# Minibinder mutations against a bacterial stress-response A/B barrel protein

A phenylalanine on a β-strand marked the site studied on this bacterial stress-response A/B barrel domain-containing protein. Valine and isoleucine lay nearby, beside helices bearing both nonpolar and charged side chains. All structures and binding outcomes described here were computed, and none was measured in a laboratory.

Target sequence: MLDHYVMFKLKAEYKKDLGEIVKQLKQLQKDVPAIKYSEVLVDQLHGPNSFDVMFHIRVANKETFKKDYMLHPKHIPVQKYIEARVCGIADIDVES

Starting 91-residue minibinder: MKIKLSKNMSPSERRKAIEEVAMKAAAEGMKLYFDLVDKNGMSKEEAMEEGTAEGIKELRKILKEYKDPELLREAEKEMKKDMRRLARSSF

Co-folded model of the target and the binder:
């Protein structure tokens, strides 16, 4: 299995869009069959090093992540939407 | 999924159709890109050239019946933007 963890920090002018981003991320579980498990976490402390949202997905392997998740027709518009609104992104990928 | 195109699209409908066909073609090109990089050890630059050629083939297939060179040109431009974005994405 591959666990993908990604955190987003929104640009100041797009902080108001957090709710829509969370909605779209949660919808991916329903739209992308390759996702075995997903979780959306929203930051509560808002410190100087805080990101705004974390998205965790579990998929079968690295090839599934690239071909069946990243390139899924329901995921590509979500990626485009979020990428336009972030000023920071960090991720870690763990295979088990 | 089949993309719906018509001869009498509004400017808004035309733009949306361009985005949809470009996205589909970009996905096909990126599938080849990932195989060439990850399985064949090809450089990212060379793999992008091959993936772009594959995406263009897909666009020409989708748009063949409409015989609209401007629509094809616009879709190719948008597809290349999508491919560059997807190649650099961690999400």
């Amino acid at each position: 299995m591959l666990d993908h963890y990604v955190m987003f920090k929104l640009k100041a002018e797009y902080k108001k869009d957090l709710g829509e981003i969370v909605k779209q991320l949660k919808q991916l579980q329903k739209d992308v069959p390759a996702i075995k498990y997903s979780e959306v976490l929203v930051d509560q402390l808002h410190g100087p090093n805080s990101f705004d949202v974390m998205f965790h997905i579990r998929v079968a392997n690295k090839e599934t992540f690239k071909k069946d998740y990243m390139l899924h027709p329901k995921h590509i518009p979500v990626q485009k939407y979020i990428e336009a609104r972030v000023c920071g992104i960090a991720d870690i990928d763990v295979e088990s | 999924m089949k993309i719906k195109l018509s001869k009498n699209m509004s400017p808004s409908e035309r733009r949306k159709a361009i985005e949809e066909v470009a996205m589909k073609a970009a996905a096909e090109g990126m599938k080849l890109y990932f195989d060439l990089v990850d399985k064949n050890g090809m450089s990212k630059e060379e793999a992008m050239e091959e993936g772009t050629a594959e995406g263009i083939k897909e666009l020409r297939k989708i748009l063949k019946e409409y015989k609209d060179p401007e629509l094809l040109r616009e879709a190719e431009k948008e597809m290349k933007k999508d491919m560059r974005r997807l190649a650099r994405s961690s999400f």

In the starting model, binder helix 1 lay along target Glu63, Lys66, Lys67, Leu71, Ile76 and Pro77, while helix 3 faced target Ile76, Gln79, Lys80 and Glu83. The binder's terminal Phe91 reached target Phe8. A script chose the mutations, and each candidate was compared with the parent sequence, meaning the best design up to that point.

## Met30Phe + Arg85Tyr

Given Met30Phe + Arg85Tyr, the binder was predicted to bind the target worse. On helix 1, Phe30 kept methionine's contact with target Leu71 and also reached Lys66 and Met70. On helix 3, Tyr85 preserved arginine's hydrogen bond to target Gln79, added one to Glu83 and removed a positive charge near Lys80.

These looked like local gains, but binder Glu78 lost its salt bridge to target Lys80, and binder Met23 and Leu86 left target Pro77 and Ile76, respectively. The rings may have shifted how the helices sat. Neither mutation was kept.

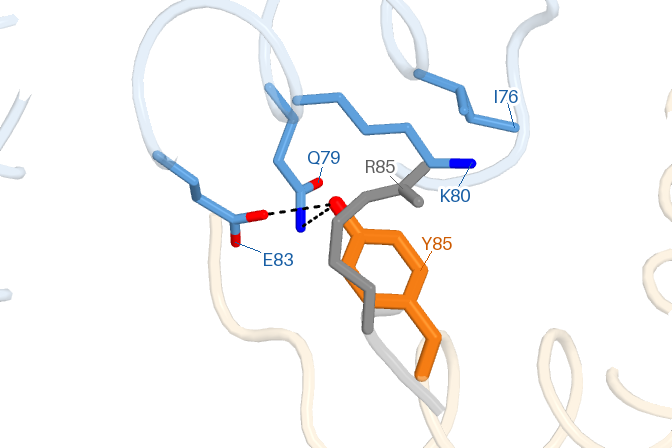
Arg85Tyr beside target Ile76, Gln79, Lys80 and Glu83, with the old side chain gray, the new one orange and target residues blue. Only one of the repeated predictions is pictured each time, with dashes for its possible hydrogen bonds; the text goes by what most predictions agree on, which may be fewer bonds.

## Leu86Val + Phe91Met

With Leu86Val + Phe91Met, computed binding was far poorer. The shorter Val86, on helix 3, touched target Leu71 instead of Ile76. Phe91 had nestled among target Val6, Phe8, Gln79, Ile82 and Ile89; Met91 gained backbone hydrogen bonds to target His4 and Tyr69 but lost Val6 and Ile89. A flexible chain probably filled this largely nonpolar pocket less well than a ring, though the valine may have shared the cost. The parent sequence stood.

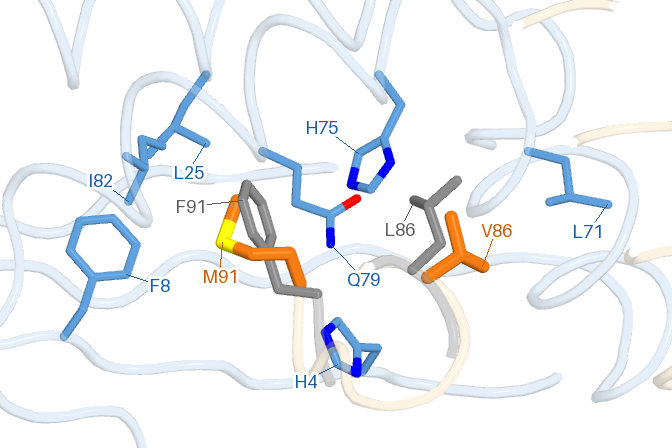
Phe91Met and Leu86Val with target His4, Phe8, Leu71, Gln79 and Ile82.

## Asp82Glu + Arg85Trp

Asp82Glu + Arg85Trp was expected to weaken binding. Binder Asp82 had only grazed target Lys80, and the longer glutamate formed a salt bridge with it, but binder Glu78 lost its own. Trp85 spread across target Ile76, Gln79, Lys80 and Glu83, trading arginine's hydrogen bond to Gln79 for one to Glu83. As with Tyr85, binder Met23 left target Pro77, hinting that a ring at 85 unsettled neighboring contacts. The candidate was dropped.

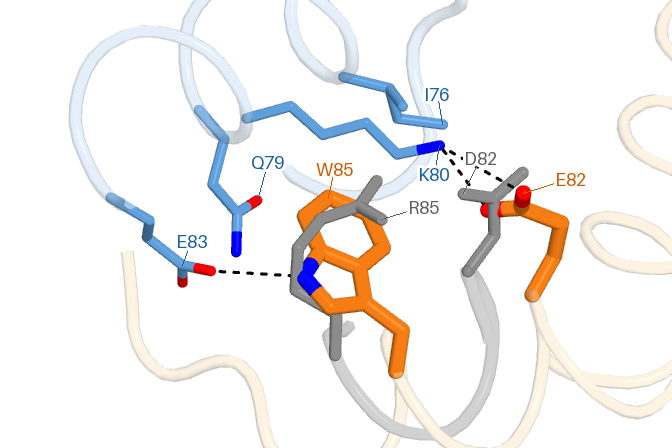
Arg85Trp and Asp82Glu near target Ile76, Gln79, Lys80 and Glu83.

## Phe34Thr + Asp35Arg + Arg85Asp

When the binder took on Phe34Thr + Asp35Arg + Arg85Asp, the predicted result was a large loss of binding. No reliable bound arrangement emerged, so only the old contacts offered clues. On helix 1, Phe34 had rested against target Lys66 and Leu71, and Asp35 had paired with Lys67. Threonine offered less nonpolar surface, Arg35 would have faced a like charge, and Asp85 might have repelled target Glu83. All three were discarded.

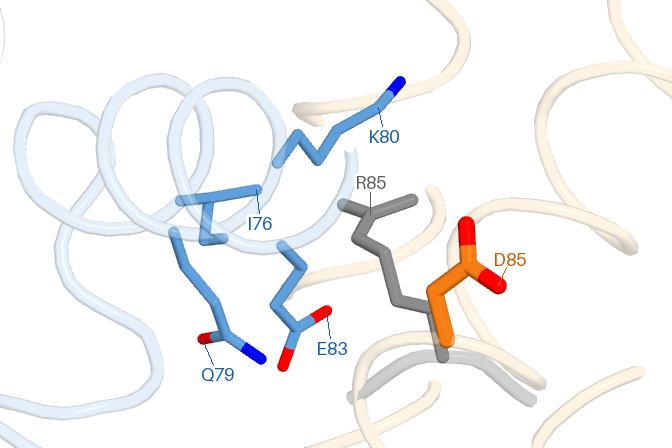
Arg85Asp with target Ile76, Gln79, Lys80 and Glu83.

## Met23Gln + Phe91Tyr

Modelling Met23Gln + Phe91Tyr suggested essentially unchanged binding. On helix 1, glutamine, similar to methionine in length, still lay against target Ile76 and Pro77. Tyr91 retained phenylalanine's contacts except target Ile89. Roughly preserving shape seemed sufficient at both positions, but the parent sequence was retained.

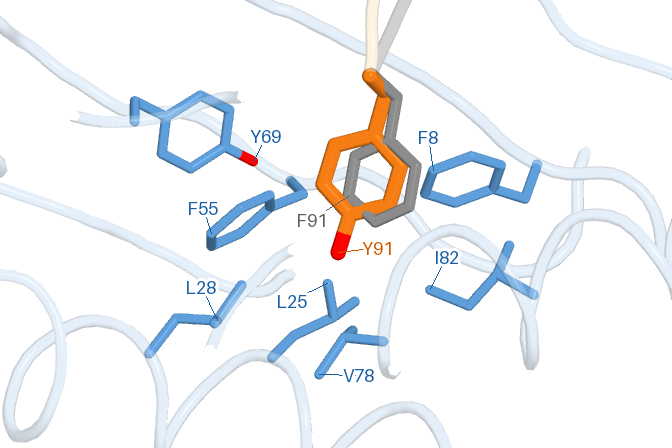
Phe91Tyr among target Phe8, Leu25, Tyr69, Val78 and Ile82.

## Phe34Glu + Leu86Phe + Ser90Pro

Given Phe34Glu + Leu86Phe + Ser90Pro, the binder was predicted to bind far worse. The complex could not be modelled with confidence. Glu34 would have brought a charge to target Leu71, and Phe86 extra bulk to Ile76. Binder Ser90, in the terminal loop, had hydrogen-bonded to target Asp91 and, through a backbone interaction, to His4; proline lacks both a hydroxyl and a backbone NH. Any of these could have contributed, and none was kept.

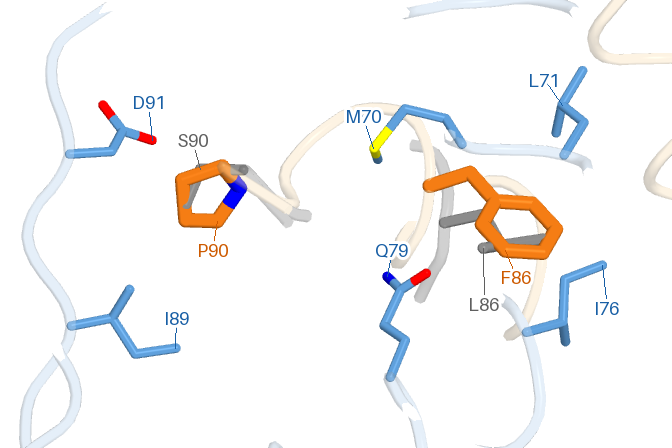
Ser90Pro and Leu86Phe near target Met70, Leu71, Ile76, Gln79 and Asp91.

## Lys31Arg + Ser89Gly

With Lys31Arg + Ser89Gly, computed binding was comparable. Binder Lys31 had leaned on target Leu71, whereas arginine turned to Lys67, hydrogen-bonding to its backbone despite their like charges. Gly89, in the terminal loop, gave up serine's hydrogen bond to target Gln79. Either the changes offset each other or neither mattered much. The parent sequence stayed.

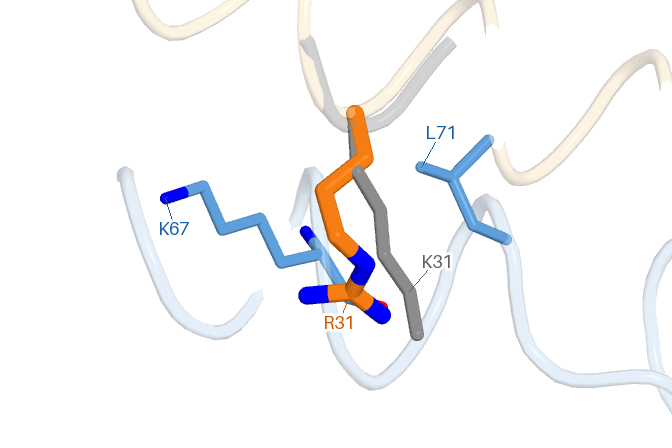
Lys31Arg beside target Lys67 and Leu71.

## Glu78Lys + Ser90Met + Phe91Tyr

Glu78Lys + Ser90Met + Phe91Tyr was expected to weaken binding. Lys78 replaced helix 3's salt bridge to target Lys80 with a pairing of like charges. Met90 touched target Met70 but lost serine's hydrogen bonds to His4 and Asp91. Tyr91 remained against target Val6 and Phe8 and had been tolerated earlier, so the lost polar contacts seemed the likelier cause. The candidate was set aside.

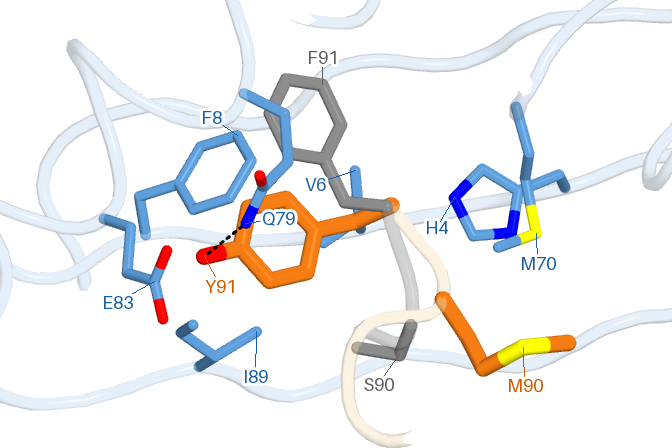
Phe91Tyr and Ser90Met with target His4, Val6, Phe8, Met70 and Ile89.

## Lys24Tyr + Lys31Ser

When the binder took on Lys24Tyr + Lys31Ser, the predicted result was an improvement in binding. Neither residue at helix 1 position 24 made a persistent target contact in this comparison. Ser31 only brushed target Lys67 and Leu71, giving up lysine's packing against the latter. The contacts did not explain the gain, although removing positive charge near a lysine-rich target surface may have helped. This candidate became the parent sequence.

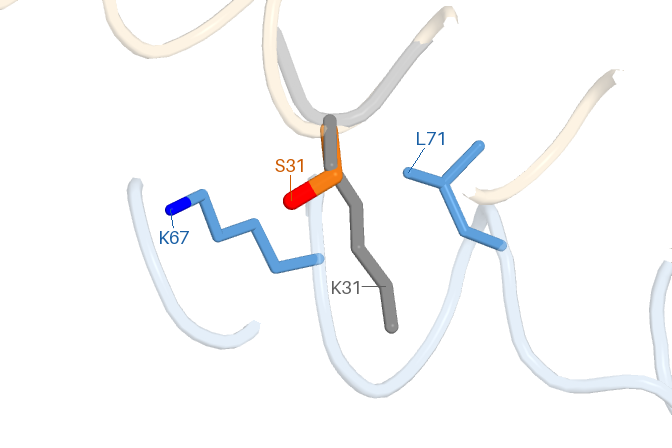
Lys31Ser beside target Lys67 and Leu71.

## Met23Phe + Ser90Asn

Modelling Met23Phe + Ser90Asn suggested poorer binding. In the new parent sequence, Met23 lay against target Pro73, Ile76 and Pro77. Phenylalanine shifted toward target Leu71 and His72 and left Pro77. Asn90 kept serine's hydrogen bonds and added contact with target Phe65. Since glutamine had been tolerated at 23, the rigid ring was a plausible culprit, though it was not tested alone. Neither mutation was kept.

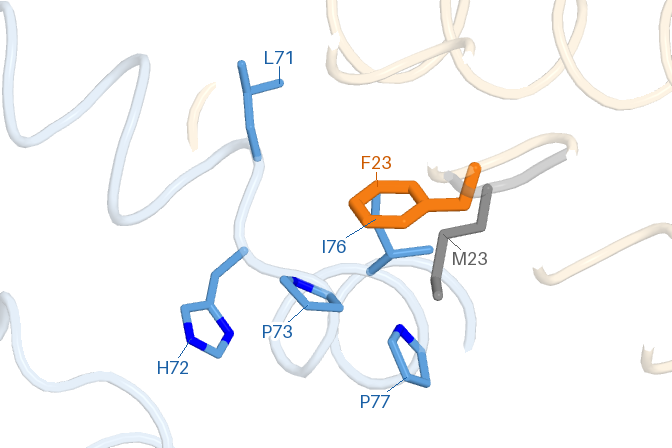
Met23Phe against target Leu71, His72, Pro73, Ile76 and Pro77.

## Phe34Leu + Glu78Ala

Given Phe34Leu + Glu78Ala, the binder was predicted to bind worse. Leu34 touched target Lys66 and Lys67 but no longer Leu71, suggesting that nonpolar character could not substitute for the ring's reach. Ala78 lost the salt bridge to target Lys80. Either loss could have accounted for the result, and the parent sequence stood.

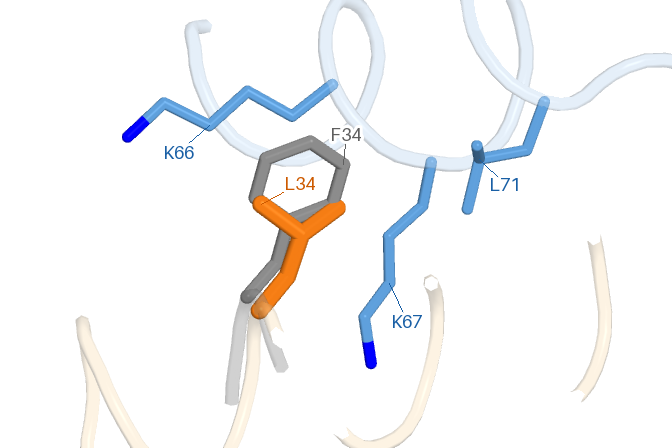
Phe34Leu near target Lys66, Lys67 and Leu71.

## Phe34Tyr + Gly41Asp

With Phe34Tyr + Gly41Asp, computed binding was about the same. Tyr34 spanned target Lys66 and Leu71 as phenylalanine had, supporting the inference that an aromatic ring suited this position. Binder loop residue 41 made no lasting contact before or after. Binder Arg85 gained a salt bridge to target Glu83 without evident benefit, and the candidate was not adopted.

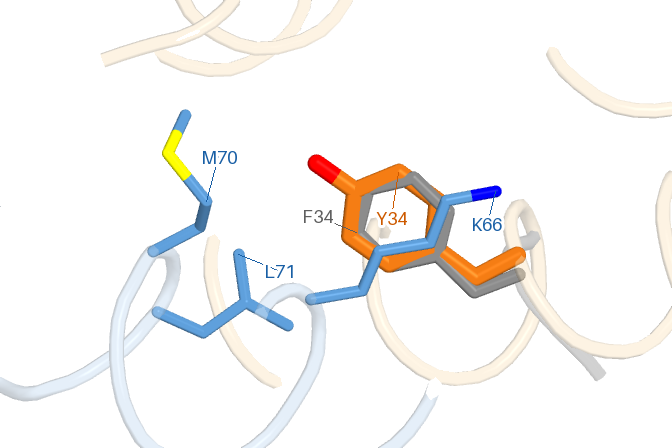
Phe34Tyr with target Lys66, Met70 and Leu71.

## Lys2Asn + Asn40Leu + Lys81Ser

Lys2Asn + Asn40Leu + Lys81Ser was expected to improve binding. These positions, in the binder's opening loop, helix 1 and helix 3, had no steady contact with the target in either form, so the interface gave no direct explanation. Lower positive charge or leucine's helix-forming tendency might have contributed. All three were carried into the parent sequence.

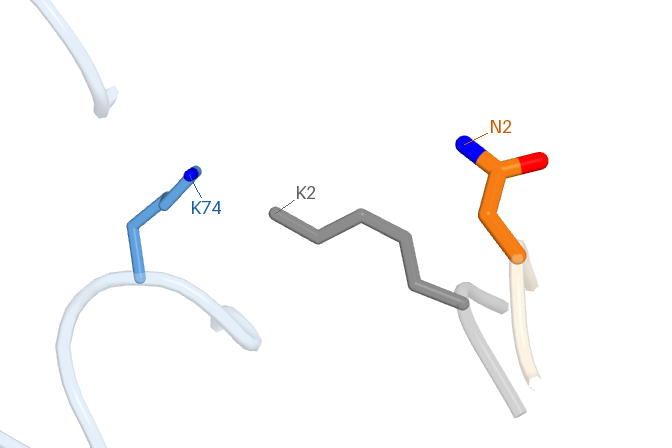
Lys2Asn shown with target Lys74.

## Phe34Asp + Asp38Trp + Phe91Leu

When the binder took on Phe34Asp + Asp38Trp + Phe91Leu, the predicted result was a severe loss of binding. Its placement on the target was too uncertain to read new contacts. The mutations removed the ring over target Leu71, helix 1's salt bridge from Asp38 to target Lys66, and the ring beside target Phe8. Both ends of the interface were probably weakened together. The candidate was rejected.

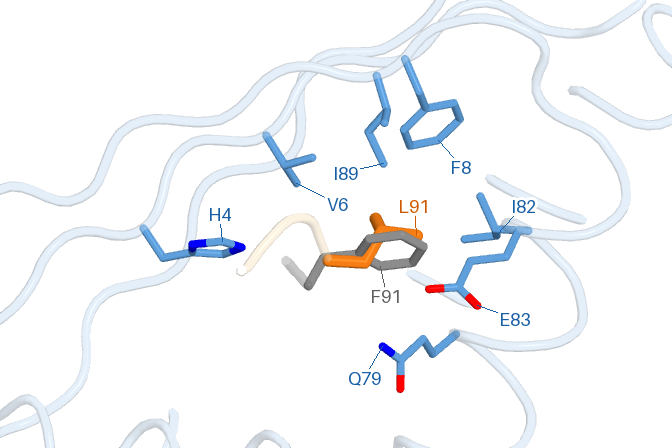
Phe91Leu with target Val6, Phe8, Gln79, Ile82 and Ile89.

## Ile3Val + Glu46Ala + Glu65Asn + Phe91Trp

Modelling Ile3Val + Glu46Ala + Glu65Asn + Phe91Trp suggested better binding. Binder loop positions 3 and 65 and helix 2 position 46 made no sustained target contact before or after. Trp91 kept target Val6, Phe8, Gln79 and Ile82, left Ile89, and reached Leu25, His75 and Val78. It also hydrogen-bonded to target Glu83 and formed backbone hydrogen bonds with Tyr69 and His75.

Nearby, binder Asp82 paired with target Lys80 and binder Ser89 hydrogen-bonded to target Glu83, while binder Arg88 lost its salt bridge to that glutamate. The larger indole plausibly filled the pocket more completely, but its effect was not isolated. All four mutations entered the parent sequence.

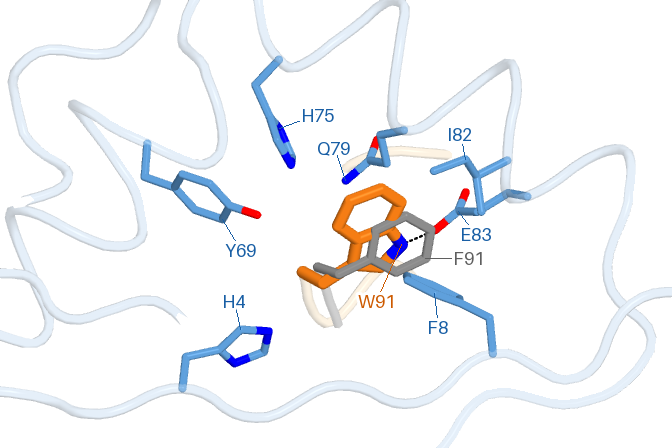
Phe91Trp among target Phe8, Tyr69, His75, Gln79, Ile82 and Glu83.

## Ala27Ser + Met30Phe + Asp35Tyr + Ser89Tyr

Given Ala27Ser + Met30Phe + Asp35Tyr + Ser89Tyr, the binder was predicted to bind far worse. Ser27, like alanine, hardly met the target. Phe30 touched target Met70 instead of Leu71, and Tyr35 lost the salt bridge to Lys67. Tyr89 lay against target Glu83 and Ile89 without serine's hydrogen bonds to Gln79 and Glu83.

Binder Tyr24, which by then rested on target Pro73, lost that contact, and binder Met23 left both target Pro73 and Pro77. Added bulk may have displaced helix 1. Nothing was carried forward.

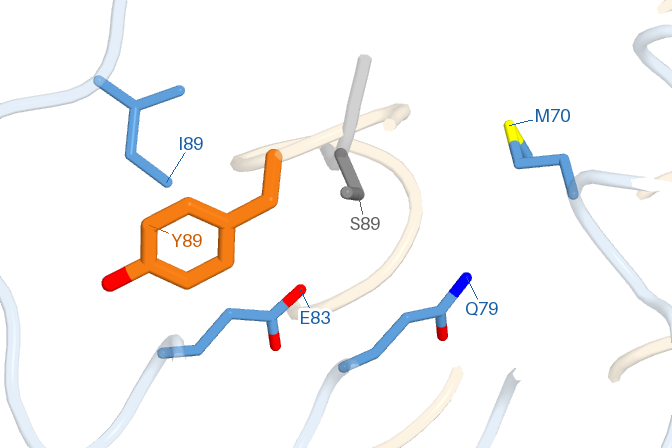
Ser89Tyr near target Met70, Gln79, Glu83 and Ile89.

## Tyr24Phe + Phe34Asp + Asp35Asn + Lys39Arg

With Tyr24Phe + Phe34Asp + Asp35Asn + Lys39Arg, computed binding was far poorer. No dependable bound structure was obtained. Phe24 and Arg39 were conservative replacements for residues that had touched target Pro73 and formed a salt bridge with Glu63, respectively. Losing the ring at binder position 34 and the charge at 35 seemed more likely to matter, in line with earlier candidates. The parent sequence stood.

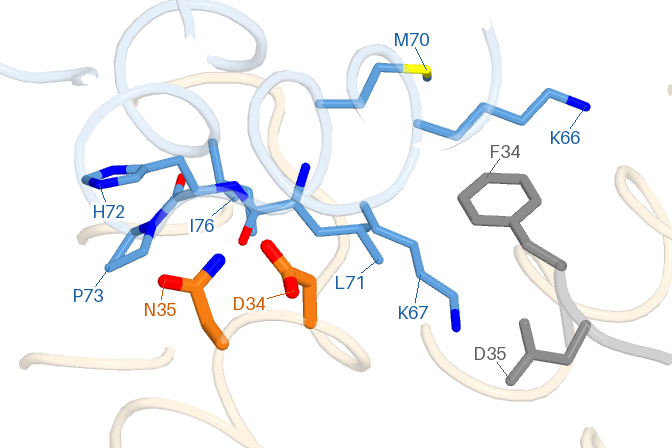
Phe34Asp and Asp35Asn, laid onto the earlier design's pose, near target Lys66, Lys67, Met70 and Leu71.

## The resulting design and the target's preferences

The best design was the candidate that introduced Ile3Val + Glu46Ala + Glu65Asn + Phe91Trp, on top of Lys24Tyr + Lys31Ser and Lys2Asn + Asn40Leu + Lys81Ser. It was predicted to bind far better than the starting design, with a confidently modelled interface.

Final sequence: MNVKLSKNMSPSERRKAIEEVAMYAAAEGMSLYFDLVDKLGMSKEAAMEEGTAEGIKELRKILKNYKDPELLREAEKEMKSDMRRLARSSW

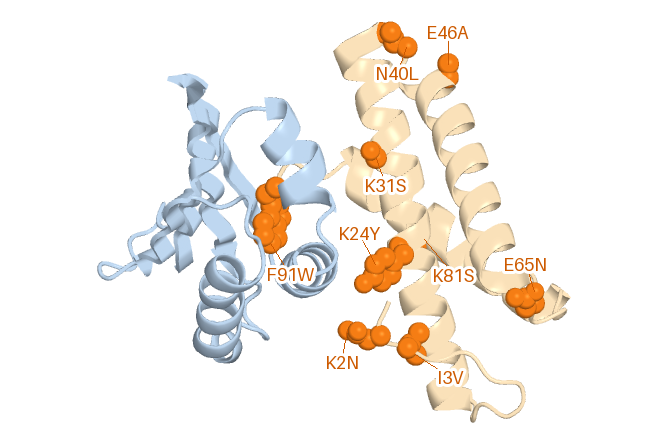
The whole final complex, with the target pale blue, the binder pale orange and side chains that differ from the start as orange spheres.

Because mutations always came in groups, each positional preference remained an inference. The predictions favored aromatic residues at two binder positions: 91, where tryptophan occupied the pocket around target Phe8, and 34, where phenylalanine or tyrosine spanned target Lys66 and Leu71. Around target Leu71, Pro73, Ile76 and Pro77, they favored flexible side chains at binder positions 23 and 30, with leucine at 86.

The favored polar pattern set binder Asp35, Asp38, Glu78 and Asp82 against target Lys67, Lys66 and Lys80, and binder Lys39 against target Glu63. Binder Arg85 and small residues at 89 suited target Gln79, while binder Ser90 hydrogen-bonded to target Asp91. Replacing binder lysines that formed no salt bridge to the target also accompanied predicted gains.

The predictions disfavored candidates that removed the ring at binder position 34 or 91, gave up the acid at 35, 38 or 78, or added rings at 23, 30, 85, 86 or 89, even when those rings made new contacts.